Substitutions in a minibinder against a Nocardia terpenica DUF4878 protein

A tryptophan, set among leucines, alanines and a methionine, marked the binding site on the target, a DUF4878 domain-containing protein from Nocardia terpenica. The binder was a three-helix design of 69 residues. All structures and binding outcomes here were computed, and none was checked by experiment.

Target sequence: MIGCSESSEASPTQASQSPAAQVSTSKAISDPKSEEALKRRANDFNTLTVAKNWDGAWAFYSQRCQAKVESADSLKSLAEIAMKGRNQQLDPNGVTVRVTGSSAQVVTVDNDPSAPADAMKPRTWTFIDGQWMFDNC

Starting binder sequence: MESEALRKFLKLFARYIERTKVGDDEESLKKAFEELITLMRNAFGGMSYESVKEIQEFFESEFREIRRR

Computed backbone of the complex, before any changes:
Amino acid sequence: MIGCSESSEASPTQASQSPAAQVSTSKAISDPKSEEALKRRANDFNTLTVAKNWDGAWAFYSQRCQAKVESADSLKSLAEIAMKGRNQQLDPNGVTVRVTGSSAQVVTVDNDPSAPADAMKPRTWTFIDGQWMFDNC
Amino acid sequence: MESEALRKFLKLFARYIERTKVGDDEESLKKAFEELITLMRNAFGGMSYESVKEIQEFFESEFREIRRR
């Protein structure tokens, strides 16, 4: 048993423990907490905001941010005012992320020539209940 | 047209004040206004320069009207 029977797992309960010292179940599908998953989530969010689809974008806001804004209808109204005259040109290949545990800072290149300086400020995302959520409020 | 956007902002600001229970003194109203602007700047991908300027000028004008009786 010593060293020869990797397969058998001489454990009393038998090594019905996963054979793969390999990936976990979440890794076998896709790691939702990875930088790649965050970049995909951020690009989905950006696509919605560029399209001015604030109903769709609302679902990306954390509950904490949603409470501050109150409702998707309020988000839409605030966005109309805040983004008046803006032509966002968010570059899907220009997303940079910095992850620290369940928190992240995300920057997206905005090619709008009139974009204000703070358009490319890092925005906070937080991993909540299995998903990266927009938490910059 | 610009009046409509500013009217929408006024309604949202009034609702923000009501929801957060801020006082009606000058300092409290200024703080609430700055908090709402900060929320907007943080929640979106960079407010336009024109929007920031218009909202600030509108607030200053309305604040002077509020101080009058």

In the starting model, binder Phe44, at the end of helix 2, lay against target Trp54, Leu75, Leu78, Ala79, Ala82 and Met83. Binder Phe9, Leu12 and Met40 extended this nonpolar patch, while salt bridges reached target Glu70, Glu80 and Lys84. Each step was made on the best design so far, called the reference, and compared with it. Only improvements were carried forward.

Carrying alanine 43 to histidine, the binder was predicted to interact far more weakly than the reference. In helix 2, the alanine's backbone had hydrogen-bonded to target Tyr61. Histidine also bonded to Tyr61 and pressed against it and target Cys137, but binder Asn42 lost its hold on Cys137. A rigid, polar ring may have suited this spot poorly.

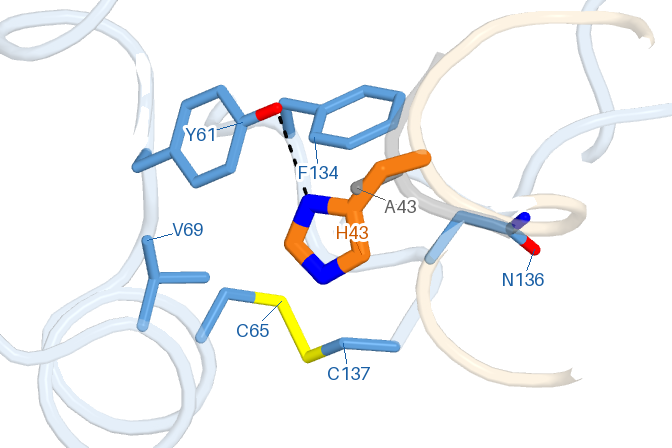
Binder alanine 43 (gray) to histidine (orange), with target residues in blue, including Tyr61, Phe134 and Cys137. The close-ups each come from a single predicted structure, whose polar contacts are dashed; the description keeps to bonds found in a majority of the models.

Together, alanine 5 to phenylalanine, asparagine 42 to glutamate and serine 51 to valine pushed predicted binding upward, giving a new reference. Binder Phe5 in helix 1 covered target Ile81 and Lys84, and Val51 in helix 3 met the same lysine, where the smaller originals had only grazed the surface. In helix 2, Glu42 added a side-chain hydrogen bond to target Asn136. These gains apparently outweighed contacts lost by binder Arg15 and Ile55, though no single substitution could be credited.

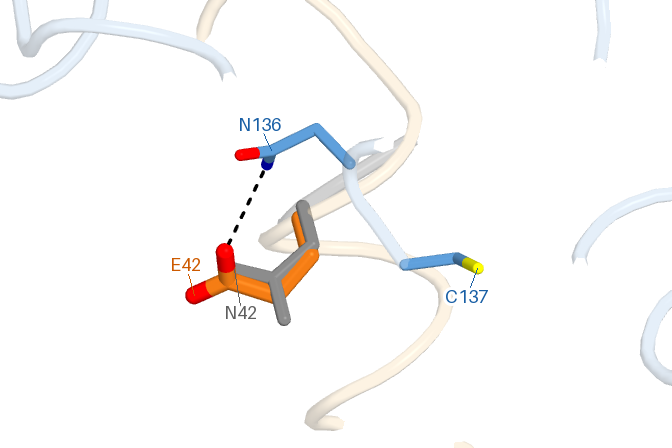
Binder asparagine 42 to glutamate, beside target Asn136 and Cys137.

The computed verdict on glycine 46 to glutamine was greatly reduced binding. This loop residue traded a backbone hydrogen bond to target Arg86 for contact with target Met83 and Ala119. Binder Gly45 also let go of Arg86, and Phe44 left Met83. The loop may have needed a backbone shape that glycine adopts easily.

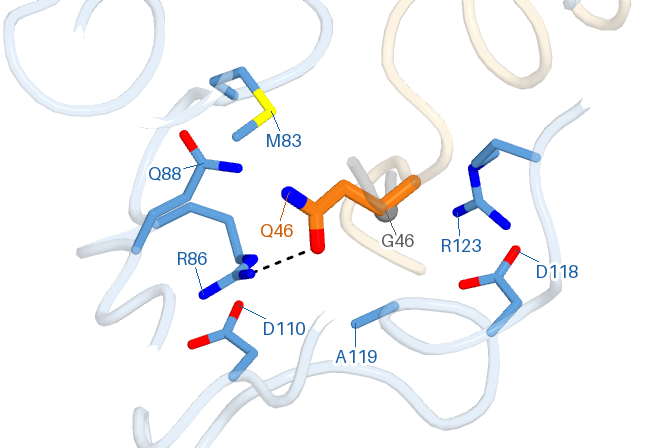
Binder glycine 46 to glutamine, near target Met83, Arg86 and Ala119.

Leucine 12 to isoleucine left the binder about as potent as the reference in predicted binding. Either isomer reached from helix 1 to target Ser77, Leu78 and Ile81, suggesting that nonpolar bulk mattered more than branching.

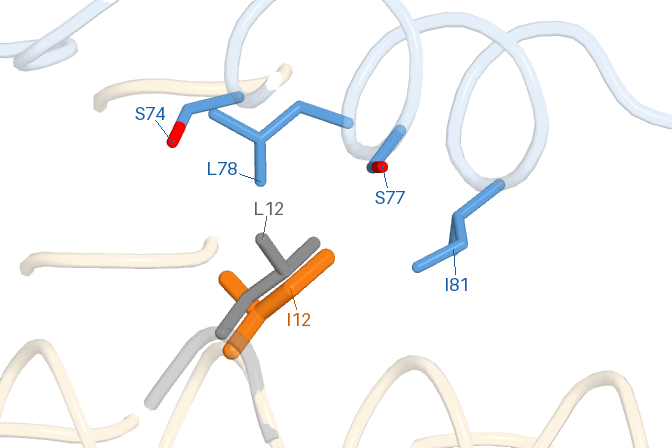
Binder leucine 12 to isoleucine, facing target Ser77, Leu78 and Ile81.

With arginine 19 to leucine, the binder formed a weaker modelled interaction than the reference. Leucine still leaned from helix 1 onto target Glu70 but could not keep the salt bridge, a plausible cost when no other binder residue took it over. Binder Val51 also slipped off target Lys84.

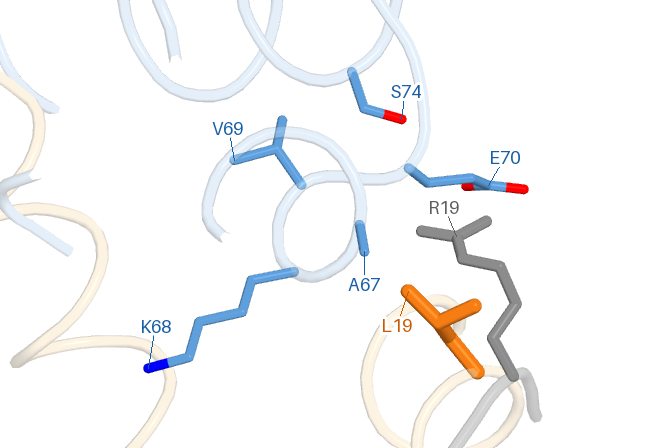
Binder arginine 19 to leucine, near target Lys68 and Glu70.

Lysine 8 to threonine, leucine 12 to isoleucine and methionine 40 to leucine jointly pushed predicted binding sharply downward. Short, neutral Thr8 in helix 1 lost the salt bridge to target Glu80. Binder positions 12 and 40 no longer reached target Ile81, and binder Leu39 parted from target Lys68 and Cys137. Ile12 alone had been tolerated, which pointed to the other substitutions or to the combination.

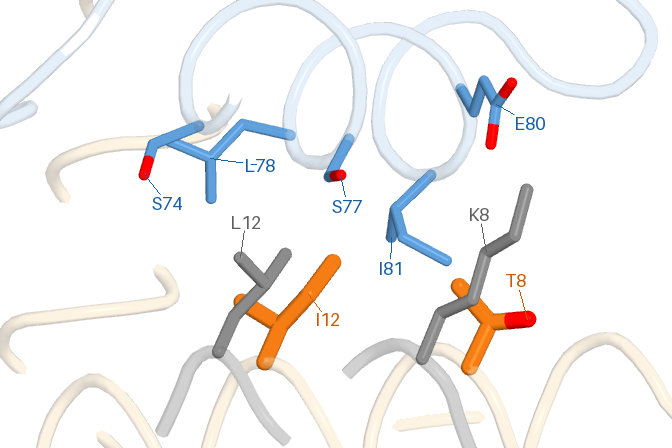
Binder leucine 12 to isoleucine and lysine 8 to threonine, with target Ser77, Leu78, Glu80 and Ile81.

The verdict on methionine 47 to proline was improved predicted binding, and this design became the reference. Both loop residues rested on target Ala82. Binder Phe44 switched its backbone hydrogen bond from target Arg123 to Arg86, while binder Ala43 and Gly45 lost theirs. Proline may have steadied the loop, but the contacts alone did not explain the gain.

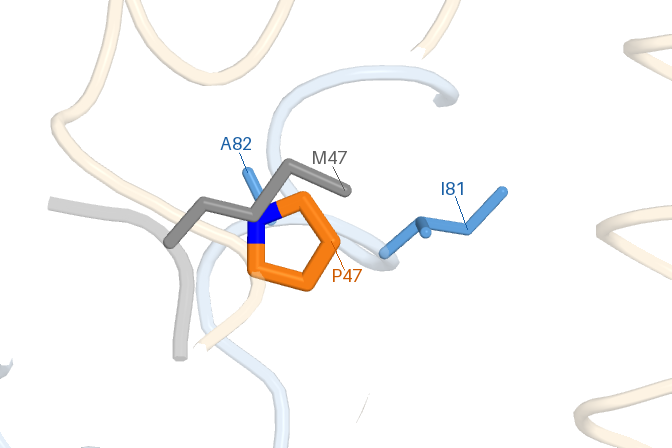
Binder methionine 47 to proline, beside target Ile81 and Ala82.

Phenylalanine 5 to leucine was expected to render the binder about equally potent at binding. Leucine stayed on target Lys84 and touched Glu80 in place of Ile81, so an aromatic ring seemed unnecessary here.

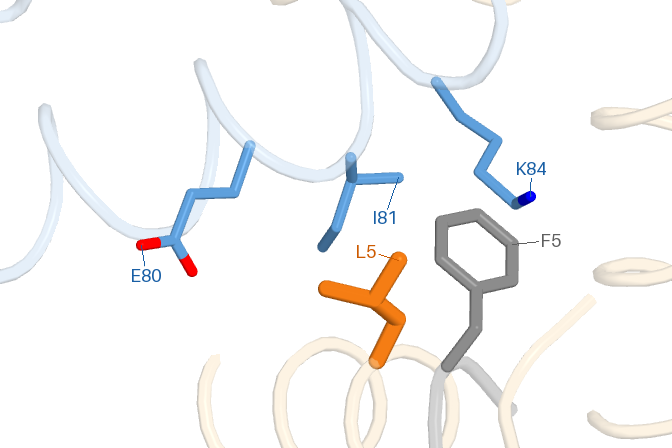
Binder phenylalanine 5 to leucine, with target Glu80, Ile81 and Lys84.

Carrying glutamate 42 to glutamine, the binder roughly matched the reference in modelled binding. It gave up a salt bridge to target Lys121 and the side-chain bond to Asn136, but kept backbone bonds to target Arg123 and Asn136 and its packing against Cys137. The charge appeared dispensable.

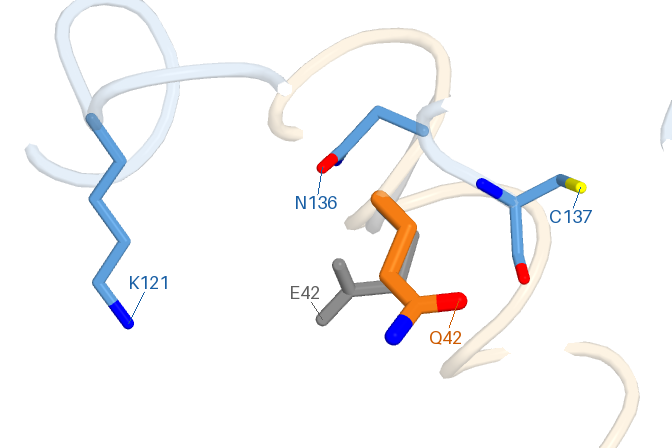
Binder glutamate 42 to glutamine, with target Lys121, Asn136 and Cys137.

In the next step, leucine 12 to isoleucine, arginine 15 to glutamine and methionine 40 to leucine moved predicted binding downward. Binder Ile12 picked up target Ile81 as Leu40 lost it, and position 15 in helix 1, already marginal, had no lasting contact. Binder Arg19 and Glu42 lost hydrogen bonds to target Lys68 and Asn136, respectively. New contacts from binder Gly45 and Tyr49 evidently did not compensate, and the cause could not be isolated.

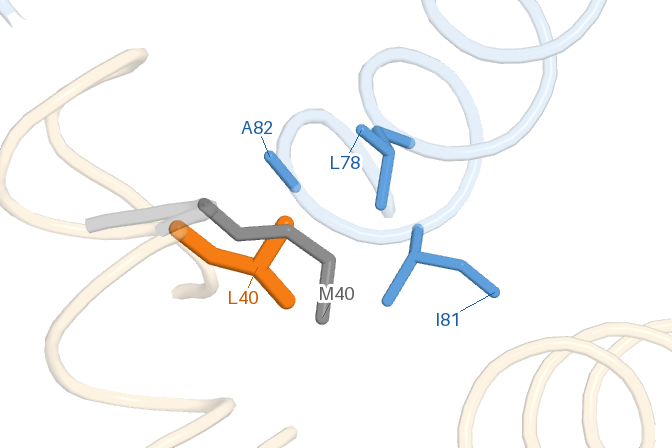
Binder methionine 40 to leucine, facing target Leu78, Ile81 and Ala82.

For glutamate 42 to glycine, the computed verdict was much reduced binding. The backbone bond to target Arg123 survived, but contacts with target Lys121, Asn136 and Cys137 vanished. Since glutamine had been tolerated, lost packing or a floppier helix end was a likelier cause than lost charge.

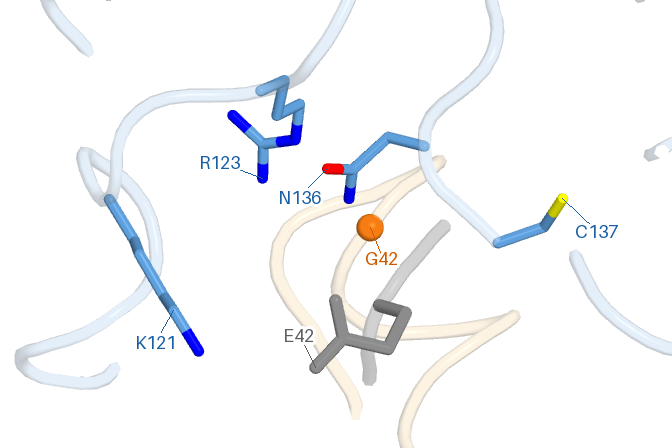
Binder glutamate 42 to glycine, near target Lys121, Arg123, Asn136 and Cys137.

Arginine 19 to lysine, glutamate 42 to glutamine and serine 48 to alanine rendered the binder far less potent in predicted binding. Despite its charge, Lys19 kept neither the salt bridge to target Glu70 nor the hydrogen bond to the backbone of target Lys68. Binder Gln42 again lacked the bridge to target Lys121, and loop position 48 lost a glancing contact with target Pro116. Losing arginine's reach may have contributed, but lysine was never tested alone.

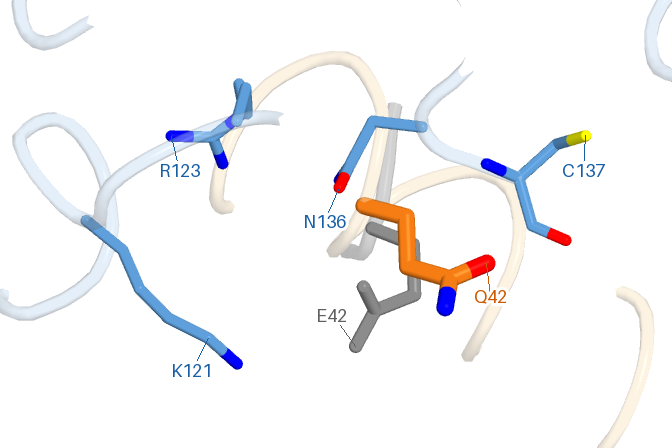
Binder glutamate 42 to glutamine, among target Lys121, Arg123, Asn136 and Cys137.

With phenylalanine 5 to aspartate, the modelled interaction was far weaker than that of the reference. Aspartate formed a salt bridge with target Lys84 but gave up the packing against it and Ile81, and binder Val51 left that lysine too. Given that leucine had served, this position seemed to need nonpolar cover more than an ion pair.

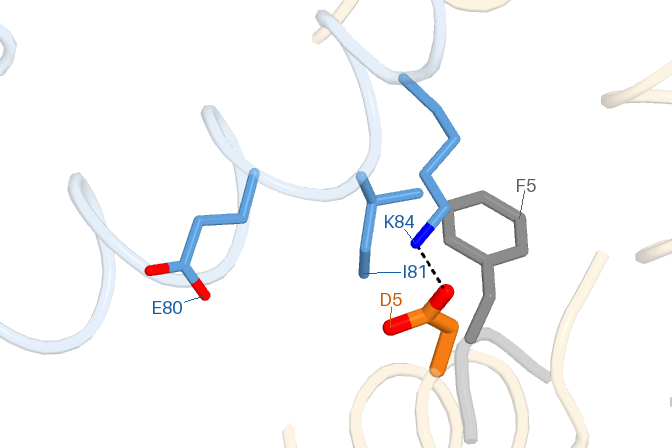
Binder phenylalanine 5 to aspartate, with target Glu80, Ile81 and Lys84.

Methionine 40 to tryptophan drove predicted binding steeply downward. This helix 2 residue still met target Leu78, Ile81 and Ala82, and even added a hydrogen bond to the Leu78 backbone. However, binder Phe9 came off target Ile81, Glu42 off target Cys137, and Phe44 off target Arg86. The large ring probably crowded its neighbours.

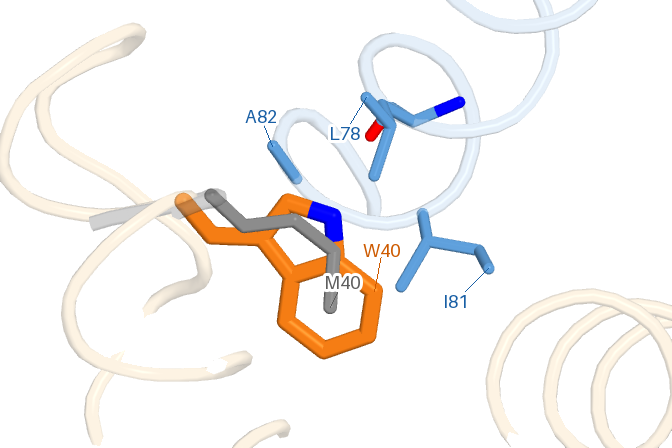
Binder methionine 40 to tryptophan, facing target Leu78, Ile81 and Ala82.

The verdict on lysine 8 to arginine, leucine 12 to methionine and phenylalanine 44 to leucine was essentially unchanged predicted binding. Binder Arg8 only brushed target Glu80, while Met12 gained target Ile81. Leu44 held most of the patch around target Trp54 but lost Met83 and the backbone bond to Arg86. Gains and losses may have cancelled.

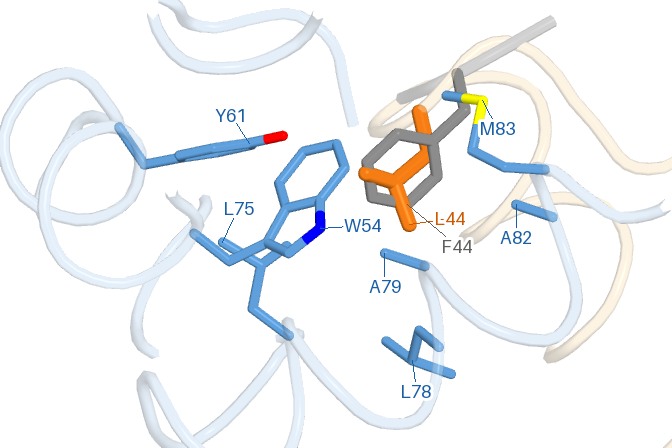
Binder phenylalanine 44 to leucine, among target Trp54, Leu75, Leu78 and Met83.

Alanine 43 to leucine was predicted to make the binder more potent at binding, and it joined the reference. Alanine by then only skimmed target Tyr61, Arg123, Phe134 and Asn136, whereas leucine settled against Tyr61 with no contacts lost elsewhere. A flexible, nonpolar side chain apparently filled this space better than histidine had in the starting design.

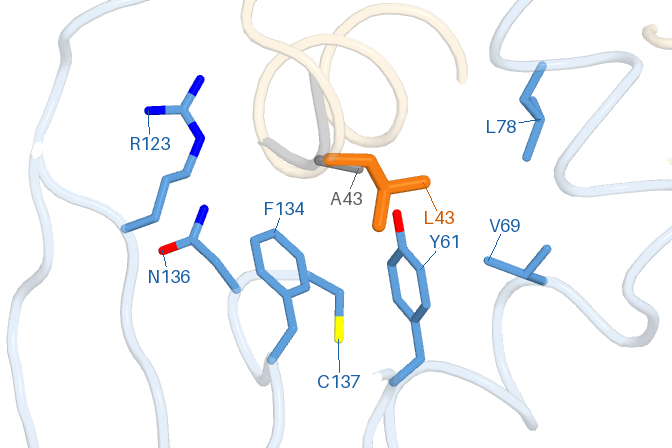
Binder alanine 43 to leucine, with target Tyr61, Arg123, Phe134 and Asn136.

Carrying methionine 40 to leucine alone, the binder formed a predicted interaction that about matched the reference. This time leucine retained target Leu78, Ile81 and Ala82. The earlier losses involving it may therefore have depended on the accompanying substitutions, which included Ile12 each time, or on the older references.

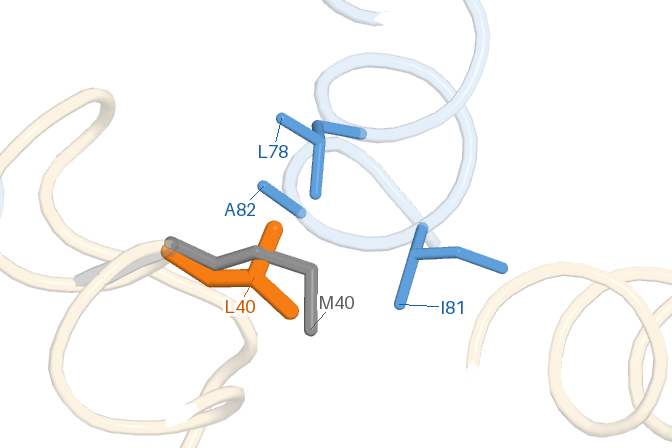
Binder methionine 40 to leucine, beside target Leu78, Ile81 and Ala82.

Arginine 19 to leucine, tried on this newer reference, moved predicted binding basically nowhere. Leucine again touched target Glu70 without a salt bridge, but now binder Arg15 formed one instead. That handover could explain why a previously costly substitution was tolerated.

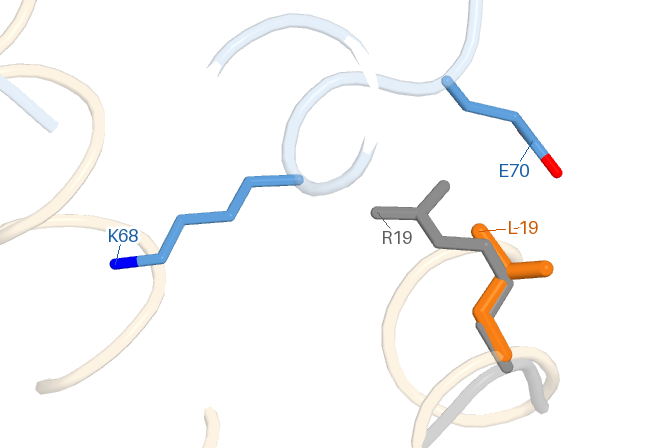
Binder arginine 19 to leucine, with target Lys68 and Glu70.

The best design overall carried alanine 5 to phenylalanine, asparagine 42 to glutamate, alanine 43 to leucine, methionine 47 to proline and serine 51 to valine. It was predicted to bind far better than the start, and its interface was modelled with confidence.

Final binder sequence: MESEFLRKFLKLFARYIERTKVGDDEESLKKAFEELITLMRELFGGPSYEVVKEIQEFFESEFREIRRR

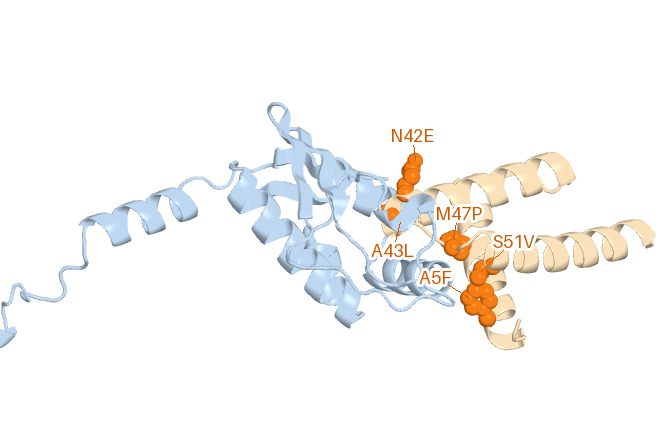
The whole final complex, with the target pale blue, the binder pale orange and side chains that differ from the start as orange spheres.

The predictions favored a nonpolar binder face over target Trp54 and the helical stretch from Leu75 to Lys84. Binder Phe44 made the broadest contact, supported by Phe9, an aliphatic residue at 12, methionine or leucine at 40, and phenylalanine or leucine at 5. Val51 and a leucine at 44 were acceptable, though tested only in combinations. Around the end of helix 2, the models preferred glutamate or glutamine at 42, leucine at 43 against target Tyr61, glycine at 46 and proline at 47. They also appeared to favor a binder arginine, at 19 or 15, paired with target Glu70.

The predictions argued against aspartate at binder position 5, tryptophan at 40, glycine at 42, histidine at 43 and glutamine at 46, and against the combinations containing Thr8, Lys19, or Ile12 with Leu40. A new hydrogen bond or salt bridge tended not to help when it came at the expense of the surrounding packing.